Client: One tryptophan on my target, glutaredoxin, lies against both interface helices of an 81-residue minibinder.

The target sequence is MTHPTHPTKPTQPTQPTQPERVTLYSKPGCHLCDDARAVVASVCADLDVGWSEVDIQGDEALYPRFWEQIPVTFVDGRQHDFWRVDADRLRAALTAG

The starting binder is SEAMMERMLLAHINKAMGRIVPMIEAKNAPKEELREVGEIFVGRSRRRLIRAGVKKRLRRRIVRKVRKKMNRKIEEMIARQ

Predicted starting complex, target first:
């Protein structure tokens, strides 16, 4: 099963205490998750924003929280979208602040 | 008992439906997409039951009830458009 790497480009960190601004909650074998990953990876690469993916399938806390909603995208600690991710909406969320 | 297990599993799935239905409605999707996403939830519910070890006969009965309820909620959303 593949897992994402942090596609952070070689640039200076801009937020000293924040890890990645975007988190994608997903599981293996999830077609919607594959589609969402492609959008998140593309937008984050364009904006030089770090992101990570978290597999919920074996996690006793995350699976009951998200099983019906995955993929779930969080931006800056807030739930941004579920099931599908719109590139324009994600870009707007990442550039609004 | 099987009847008690069915009630507990339905309550669990209905609680999840109560969370997802308002989120679906907020997306303001076209009616064809609404019917598709209804089936996404039904499929997720089926897989949740498989993960929990629910035997096929009970699982089919629960999924049938979940589909009926989700379809009703989806048609109510469509009618409000």
């Amino acid at each position: 099963m593949t897992h994402p790497t942090h596609p952070t480009k070689p640039t200076q960190p801009t937020q000293p205490t924040q890890p990645e601004r975007v988190t994608l909650y997903s599981k293996p074998g999830c077609h919607l998750c594959d589609d969402a990953r492609a959008v998140v990876a593309s937008v984050c690469a364009d904006l030089d924003v770090g992101w990570s993916e978290v597999d919920i399938q074996g996690d006793e806390a995350l699976y009951p929280r998200f099983w019906e909603q995955i993929p779930v995208t969080f931006v800056d600690g807030r739930q941004h979208d579920f099931w599908r991710v719109d590139a324009d909406r994600l870009r707007a969320a990442l550039t609004a602040g | 008992s099987e009847a008690m297990m069915e009630r507990m599993l339905l309550a669990h799935i209905n609680k999840a439906m109560g969370r997802i239905v308002p989120m679906i409605e907020a997306k303001n999707a076209p009616k064809e997409e609404l019917r598709e996403v209804g089936e996404i939830f039904v499929g997720r519910s089926r897989r949740r039951l498989i993960r929990a070890g629910v035997k096929k006969r009970l699982r089919r009965r629960i999924v049938r009830k979940v589909r009926k309820k989700m379809n009703r909620k989806i048609e109510e959303m469509i009618a409000r458009q």

How do the two meet?

Consultant: That is target Trp83, touched by Ile20 and Ile24 on binder helix 1 and by Val37, Ile40 and Phe41 on helix 2. The target also presents aromatic Tyr63, Trp67 and Phe82, and charged Glu68, Asp81 and Arg84. All structures and binding outcomes here are computed predictions, not measurements.

Client: Does the variant with histidine in place of the binder's Arg44 enhance binding?

Consultant: Yes, it greatly enhances predicted binding and becomes the best design so far. Arginine, on helix 2, rests against target Trp67 and Ile70 and hydrogen bonds to the Ile70 backbone. Histidine keeps that bond and the Trp67 contact, trading the packing against Ile70 for Glu68 and Trp83. Its compact ring probably fits better between the tryptophans.

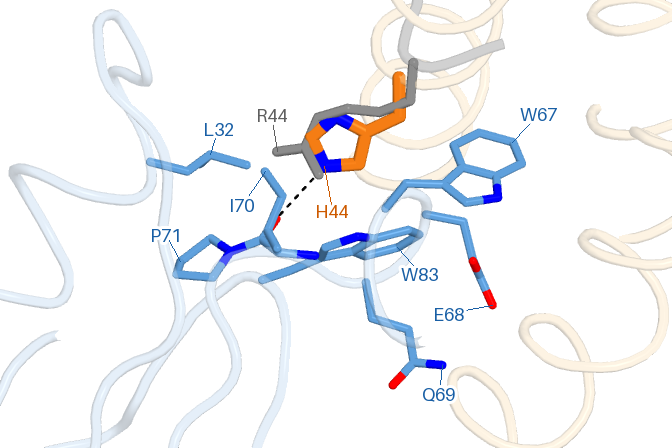
Histidine (orange) in place of Arg44 (gray), with target residues in blue, including Trp67, Glu68, Ile70 and Trp83. In every panel, a dashed line is a polar contact in that particular model; the text counts only contacts that most of the models share.

Client: Is histidine in place of the binder's Ile20 better, worse or the same as that design?

Consultant: Far worse, by prediction. Isoleucine sits against target Glu68, Gln69, Phe82 and Trp83. The variant has no reliable placement on the target, so I can only infer that a polar ring suits this partly aromatic patch poorly.

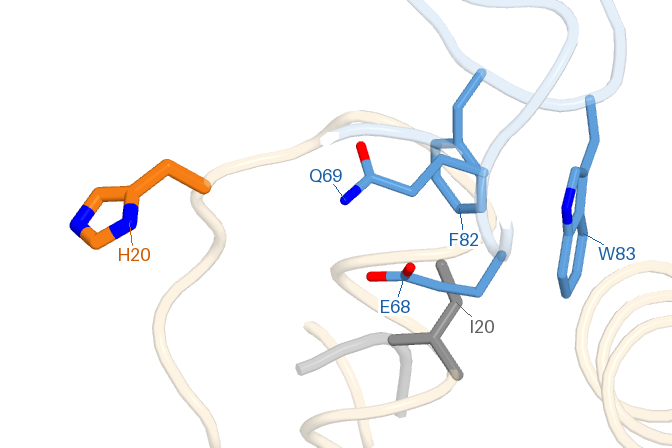
Histidine in place of Ile20, overlaid on the earlier pose, with target Glu68, Gln69, Phe82 and Trp83.

Client: Is binding lower or higher with tyrosine in place of the binder's Ile40?

Consultant: Predicted binding is much lower. Both side chains touch target Leu32 and Trp83, so the contacts do not explain the loss. The larger ring and its hydroxyl may sit awkwardly in this hydrophobic spot.

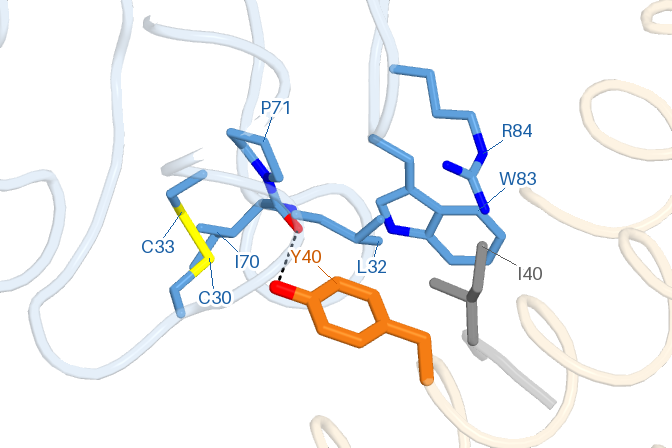
Tyrosine in place of Ile40, with target Leu32, Ile70 and Trp83.

Client: Would you expect alanine in place of the binder's Lys27 to destabilise the complex?

Consultant: Yes, the complex is likely destabilised, and severely. This helix 1 lysine forms a salt bridge with target Asp81 and lies against Phe82. How the variant docks is uncertain, but alanine has no charge for the aspartate and probably too little reach for the ring.

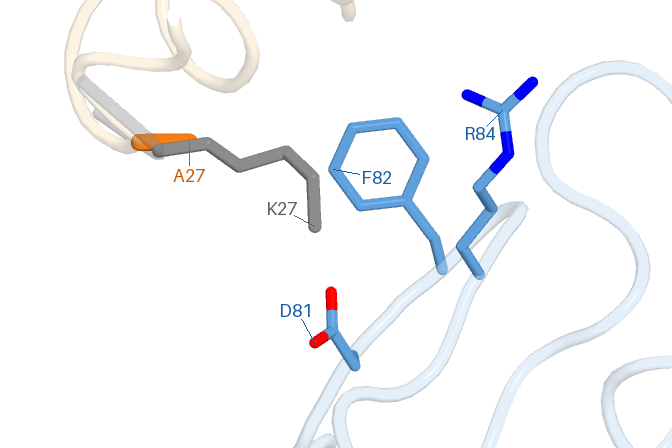
Alanine in place of binder Lys27, overlaid on the earlier pose, with target Asp81, Phe82 and Arg84.

Client: Does a binder with lysine in place of Glu36 and leucine in place of Ile40 have enhanced binding?

Consultant: No, predicted binding falls sharply. Glu36, paired with target Arg84 at the start, only grazes it in the best design so far, while Ile40 touches target Leu32 and Trp83. Neither new residue can be placed with confidence. Lysine might repel Arg84 and leucine might fit badly, but this variant cannot separate the effects.

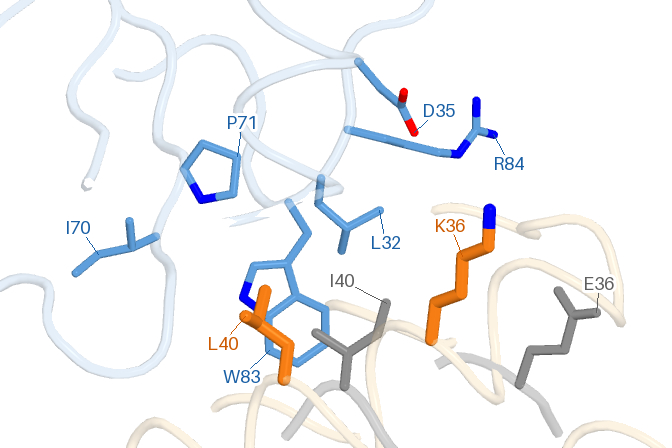
Lysine in place of Glu36 and leucine in place of Ile40, with target Leu32, Trp83 and Arg84.

Client: Is methionine in place of the binder's Val37 better, worse or the same?

Consultant: Better in the predictions, so Met37 joins His44 in the best design so far. Valine and methionine both contact target Trp83. With no new partner to explain the gain, my inference is that the longer, flexible side chain settles more closely against the indole ring.

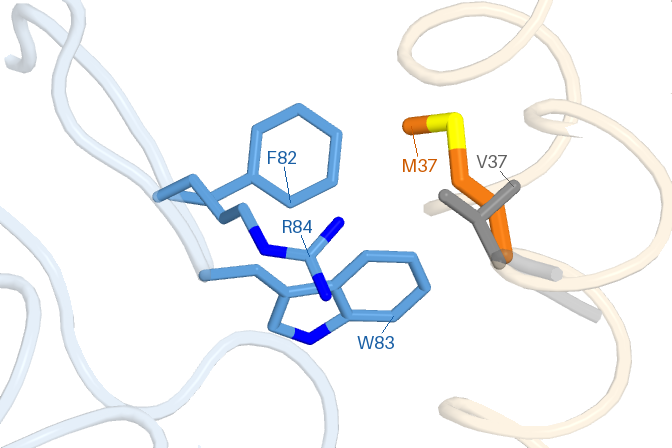
Methionine in place of Val37, with target Phe82, Trp83 and Arg84.

Client: Is binding lower or higher when the binder has methionine in place of Lys27 and tyrosine in place of Arg48?

Consultant: Much lower, as modelled. Methionine stays against target Phe82 but loses the salt bridge to Asp81. Tyrosine, on helix 2, keeps arginine's contacts with target Tyr63 and Trp67. Binder Phe41 also gains target Trp67, and binder His44 gains Ile70, without rescuing the design. The lost bridge is a plausible cost, though either edit could contribute.

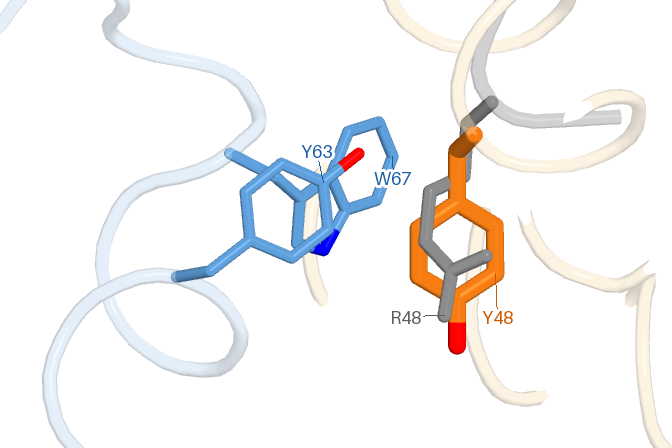
Tyrosine in place of Arg48, with target Tyr63 and Trp67.

Client: Would phenylalanine in place of the binder's Arg48 destabilise the complex?

Consultant: No, predicted stability stays about the same, and the best design so far keeps arginine. Both residues lie against target Tyr63 and Trp67, which suggests that this aromatic surface does not need a positive charge beside it.

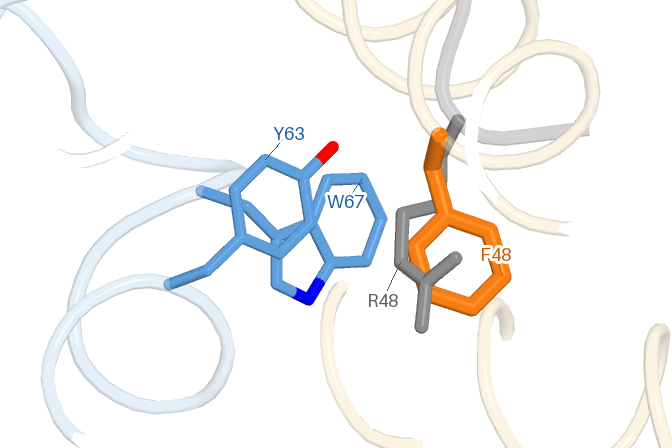
Phenylalanine in place of Arg48, with target Tyr63 and Trp67.

Client: Does leucine in place of the binder's Ile40 enhance binding on its own?

Consultant: No, it reduces predicted binding. Leucine holds on to target Trp83 but loses Leu32. It is the same size as isoleucine and branches differently, so shape seems to matter here, which would also fit the tyrosine result.

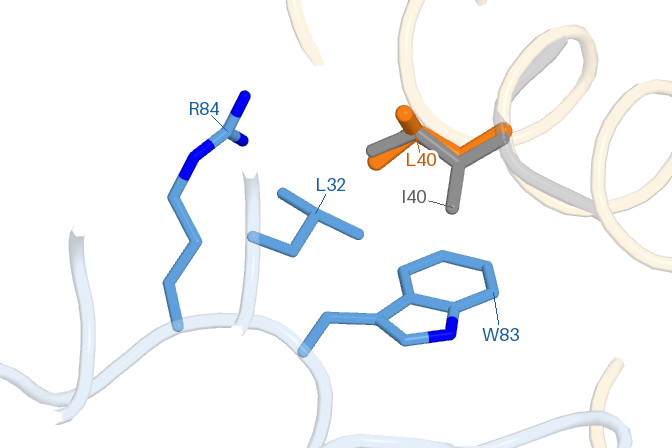
Leucine in place of Ile40, with target Leu32, Trp83 and Arg84.

Client: Is leucine in place of the binder's Ile24 better, worse or the same?

Consultant: It is predicted to be worse. Isoleucine touches target Trp83, and leucine touches Phe82 as well, so the contacts do not account for the decline. Perhaps the shifted branch meets the tryptophan less snugly; an extra neighbour need not mean a better fit.

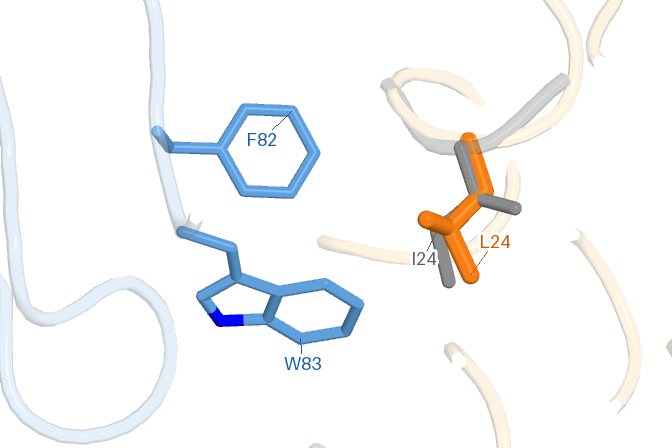
Leucine in place of Ile24, with target Phe82 and Trp83.

Client: Is binding lower or higher when the binder has methionine in place of Ile20 and leucine in place of Met37?

Consultant: Computed binding is far lower. Position 20 still meets target Glu68, Gln69, Phe82 and Trp83, and position 37 still meets Trp83. Elsewhere, binder His44 gains target Ile70, while binder Met23 loses target Gln69. The fit around the tryptophan may be disturbed, but neither edit can be singled out.

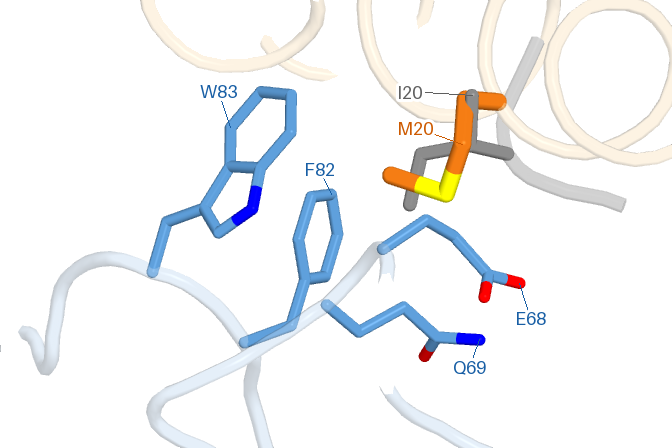
Methionine in place of Ile20, with target Glu68, Gln69, Phe82 and Trp83.

Client: Would you expect methionine in place of the binder's Lys27, alone, to destabilise the complex?

Consultant: Yes, the complex is likely destabilised. The contact with target Phe82 survives and binder His44 picks up target Ile70, but the Asp81 salt bridge disappears, suggesting that lysine's charge matters. The drop is smaller than when tyrosine at binder position 48 accompanies this edit, so that tyrosine probably adds a cost in the pair.

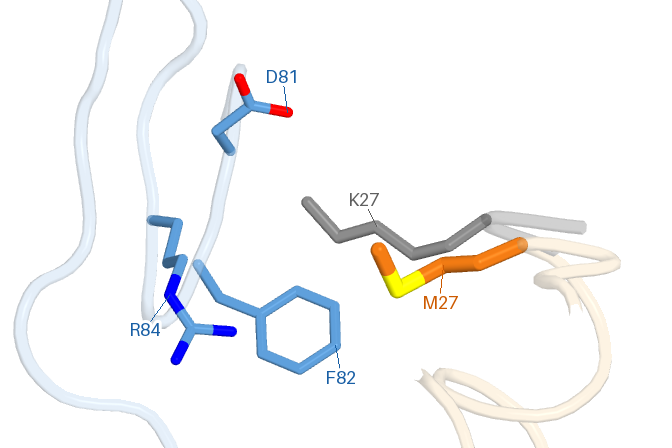
Methionine in place of binder Lys27, with target Asp81, Phe82 and Arg84.

Client: Does the variant with aspartate in place of the binder's Arg47 and phenylalanine in place of its Arg48 enhance binding?

Consultant: Yes, it enhances predicted binding, and both edits join His44 and Met37 in the best design so far. Arg47, on helix 2, holds a positive charge near the target's own Lys27; aspartate instead rests against that lysine and forms a salt bridge. Phe48 keeps target Trp67 but not Tyr63. Binder His44 gains target Ile70, and binder Arg51 adds packing against target Gln57. Since phenylalanine alone makes little difference, the gain probably comes from aspartate turning repulsion into attraction.

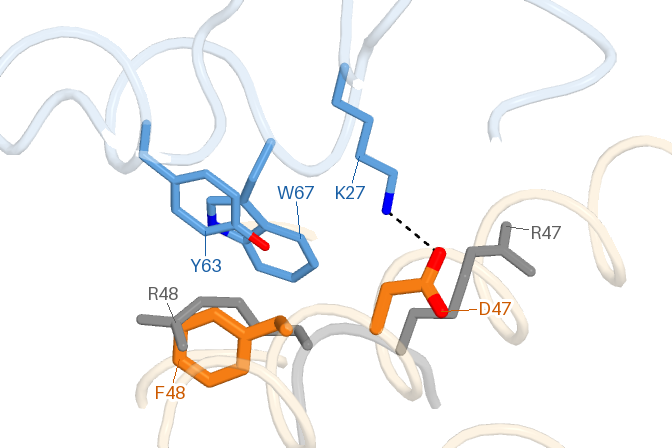
Aspartate in place of Arg47 and phenylalanine in place of Arg48, with target Lys27, Tyr63 and Trp67.

Client: Is lysine in place of the binder's Arg51 better, worse or the same?

Consultant: About the same by prediction, so arginine stays. Lysine preserves the hydrogen bond from helix 2 to the backbone of target Gln57, and the packing against Gln57 and Tyr63. Binder His44 loses its packing against target Ile70 at no evident cost. Either long, positive side chain seems adequate.

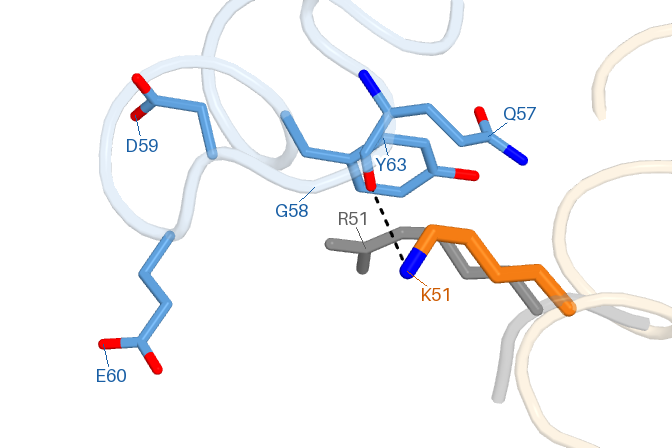
Lysine in place of Arg51, with target Gln57, Asp59 and Tyr63.

Client: Is binding lower or higher with isoleucine in place of the binder's Arg19?

Consultant: Expected binding is much lower. This helix 1 arginine forms a salt bridge with target Glu68, which isoleucine merely brushes. Binder Ile20 also loses target Gln69, though binder Phe41 gains Trp67. The likeliest cause is that a short, uncharged side chain cannot pair with the glutamate.

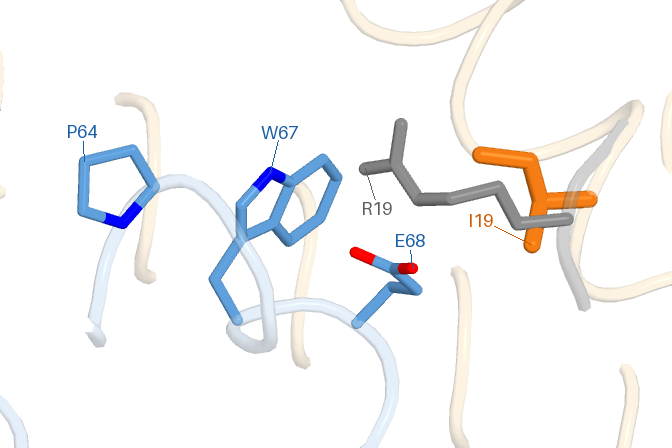
Isoleucine in place of Arg19, with target Pro64, Trp67 and Glu68.

Client: Would serine in place of the binder's Ile20 destabilise the complex?

Consultant: Yes, a large loss of stability is predicted. Serine makes only glancing contact with target Glu68 and gives up Gln69, Phe82 and Trp83. Binder Arg51 also stops packing against target Gln57. A small, polar residue presumably leaves empty the space that isoleucine fills.

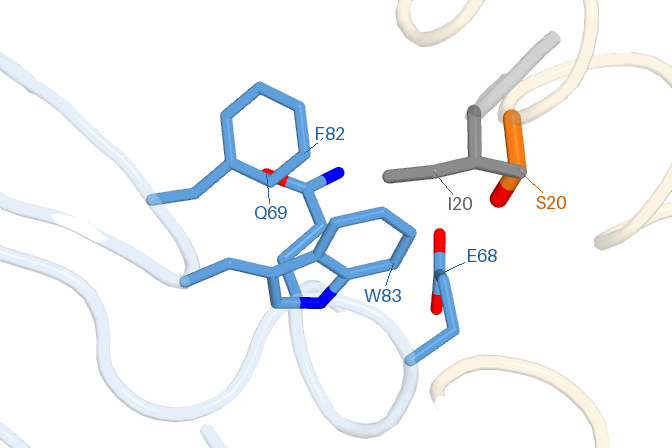
Serine in place of Ile20, with target Glu68, Gln69, Phe82 and Trp83.

Client: Does a binder with histidine in place of Lys27 and leucine in place of Met37 have enhanced binding?

Consultant: No, modelled binding is greatly reduced. Histidine loses target Asp81 and Phe82 and finds no lasting partner, while leucine stays against Trp83. Binder Ile20 and Met23 lose target Gln69, and binder His44 loses Trp83. New contacts fail to compensate: binder Glu33 forms a salt bridge with target Arg84, binder Phe41 meets Trp67, and His44 hydrogen bonds to the target's Lys27. The loss agrees with the other replacements of the binder's Lys27, but leucine may share the blame.

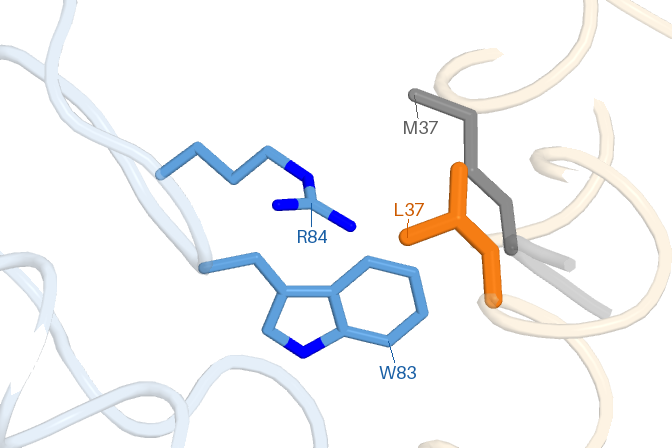
Leucine in place of Met37, with target Trp83 and Arg84.

Client: Which design is best overall?

Consultant: The one with histidine in place of Arg44, methionine in place of Val37, aspartate in place of Arg47 and phenylalanine in place of Arg48. Its predicted binding is far better than that of the starting binder, and its interface is modelled with confidence.

Its sequence is SEAMMERMLLAHINKAMGRIVPMIEAKNAPKEELREMGEIFVGHSRDFLIRAGVKKRLRRRIVRKVRKKMNRKIEEMIARQ

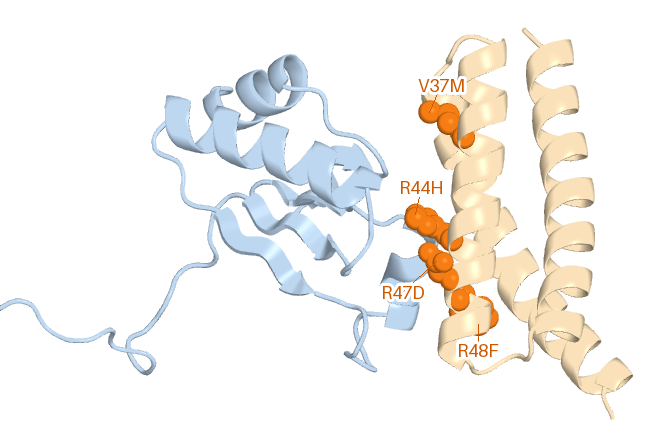
The whole final complex, with the target pale blue, the binder pale orange and side chains that differ from the start as orange spheres.

Client: What does this target want from a binder?

Consultant: The predictions favour closely fitted hydrophobic side chains around target Trp83: isoleucine at binder positions 20, 24 and 40, and methionine at 37. At 44 they strongly prefer histidine to arginine, with its ring touching target Trp67 and Trp83 and a hydrogen bond to the Ile70 backbone. Binder Ala16, Met23 and Phe41 also line the interface, though no variant tests them.

Around that core they favour complementary charges: binder Arg19 for target Glu68, binder Lys27 for target Asp81, and binder Asp47 for target Lys27. There is more freedom at binder position 48, which accepts arginine or phenylalanine, and at 51, which accepts arginine or lysine.

They argue against breaking the helix 1 salt bridges, leaving a positive charge at 47, or putting a polar residue at 20 or tyrosine at 40. Even leucine at 24 or 40 lowers predicted binding, so near Trp83 a side chain appears to need a matching shape as well as hydrophobic character.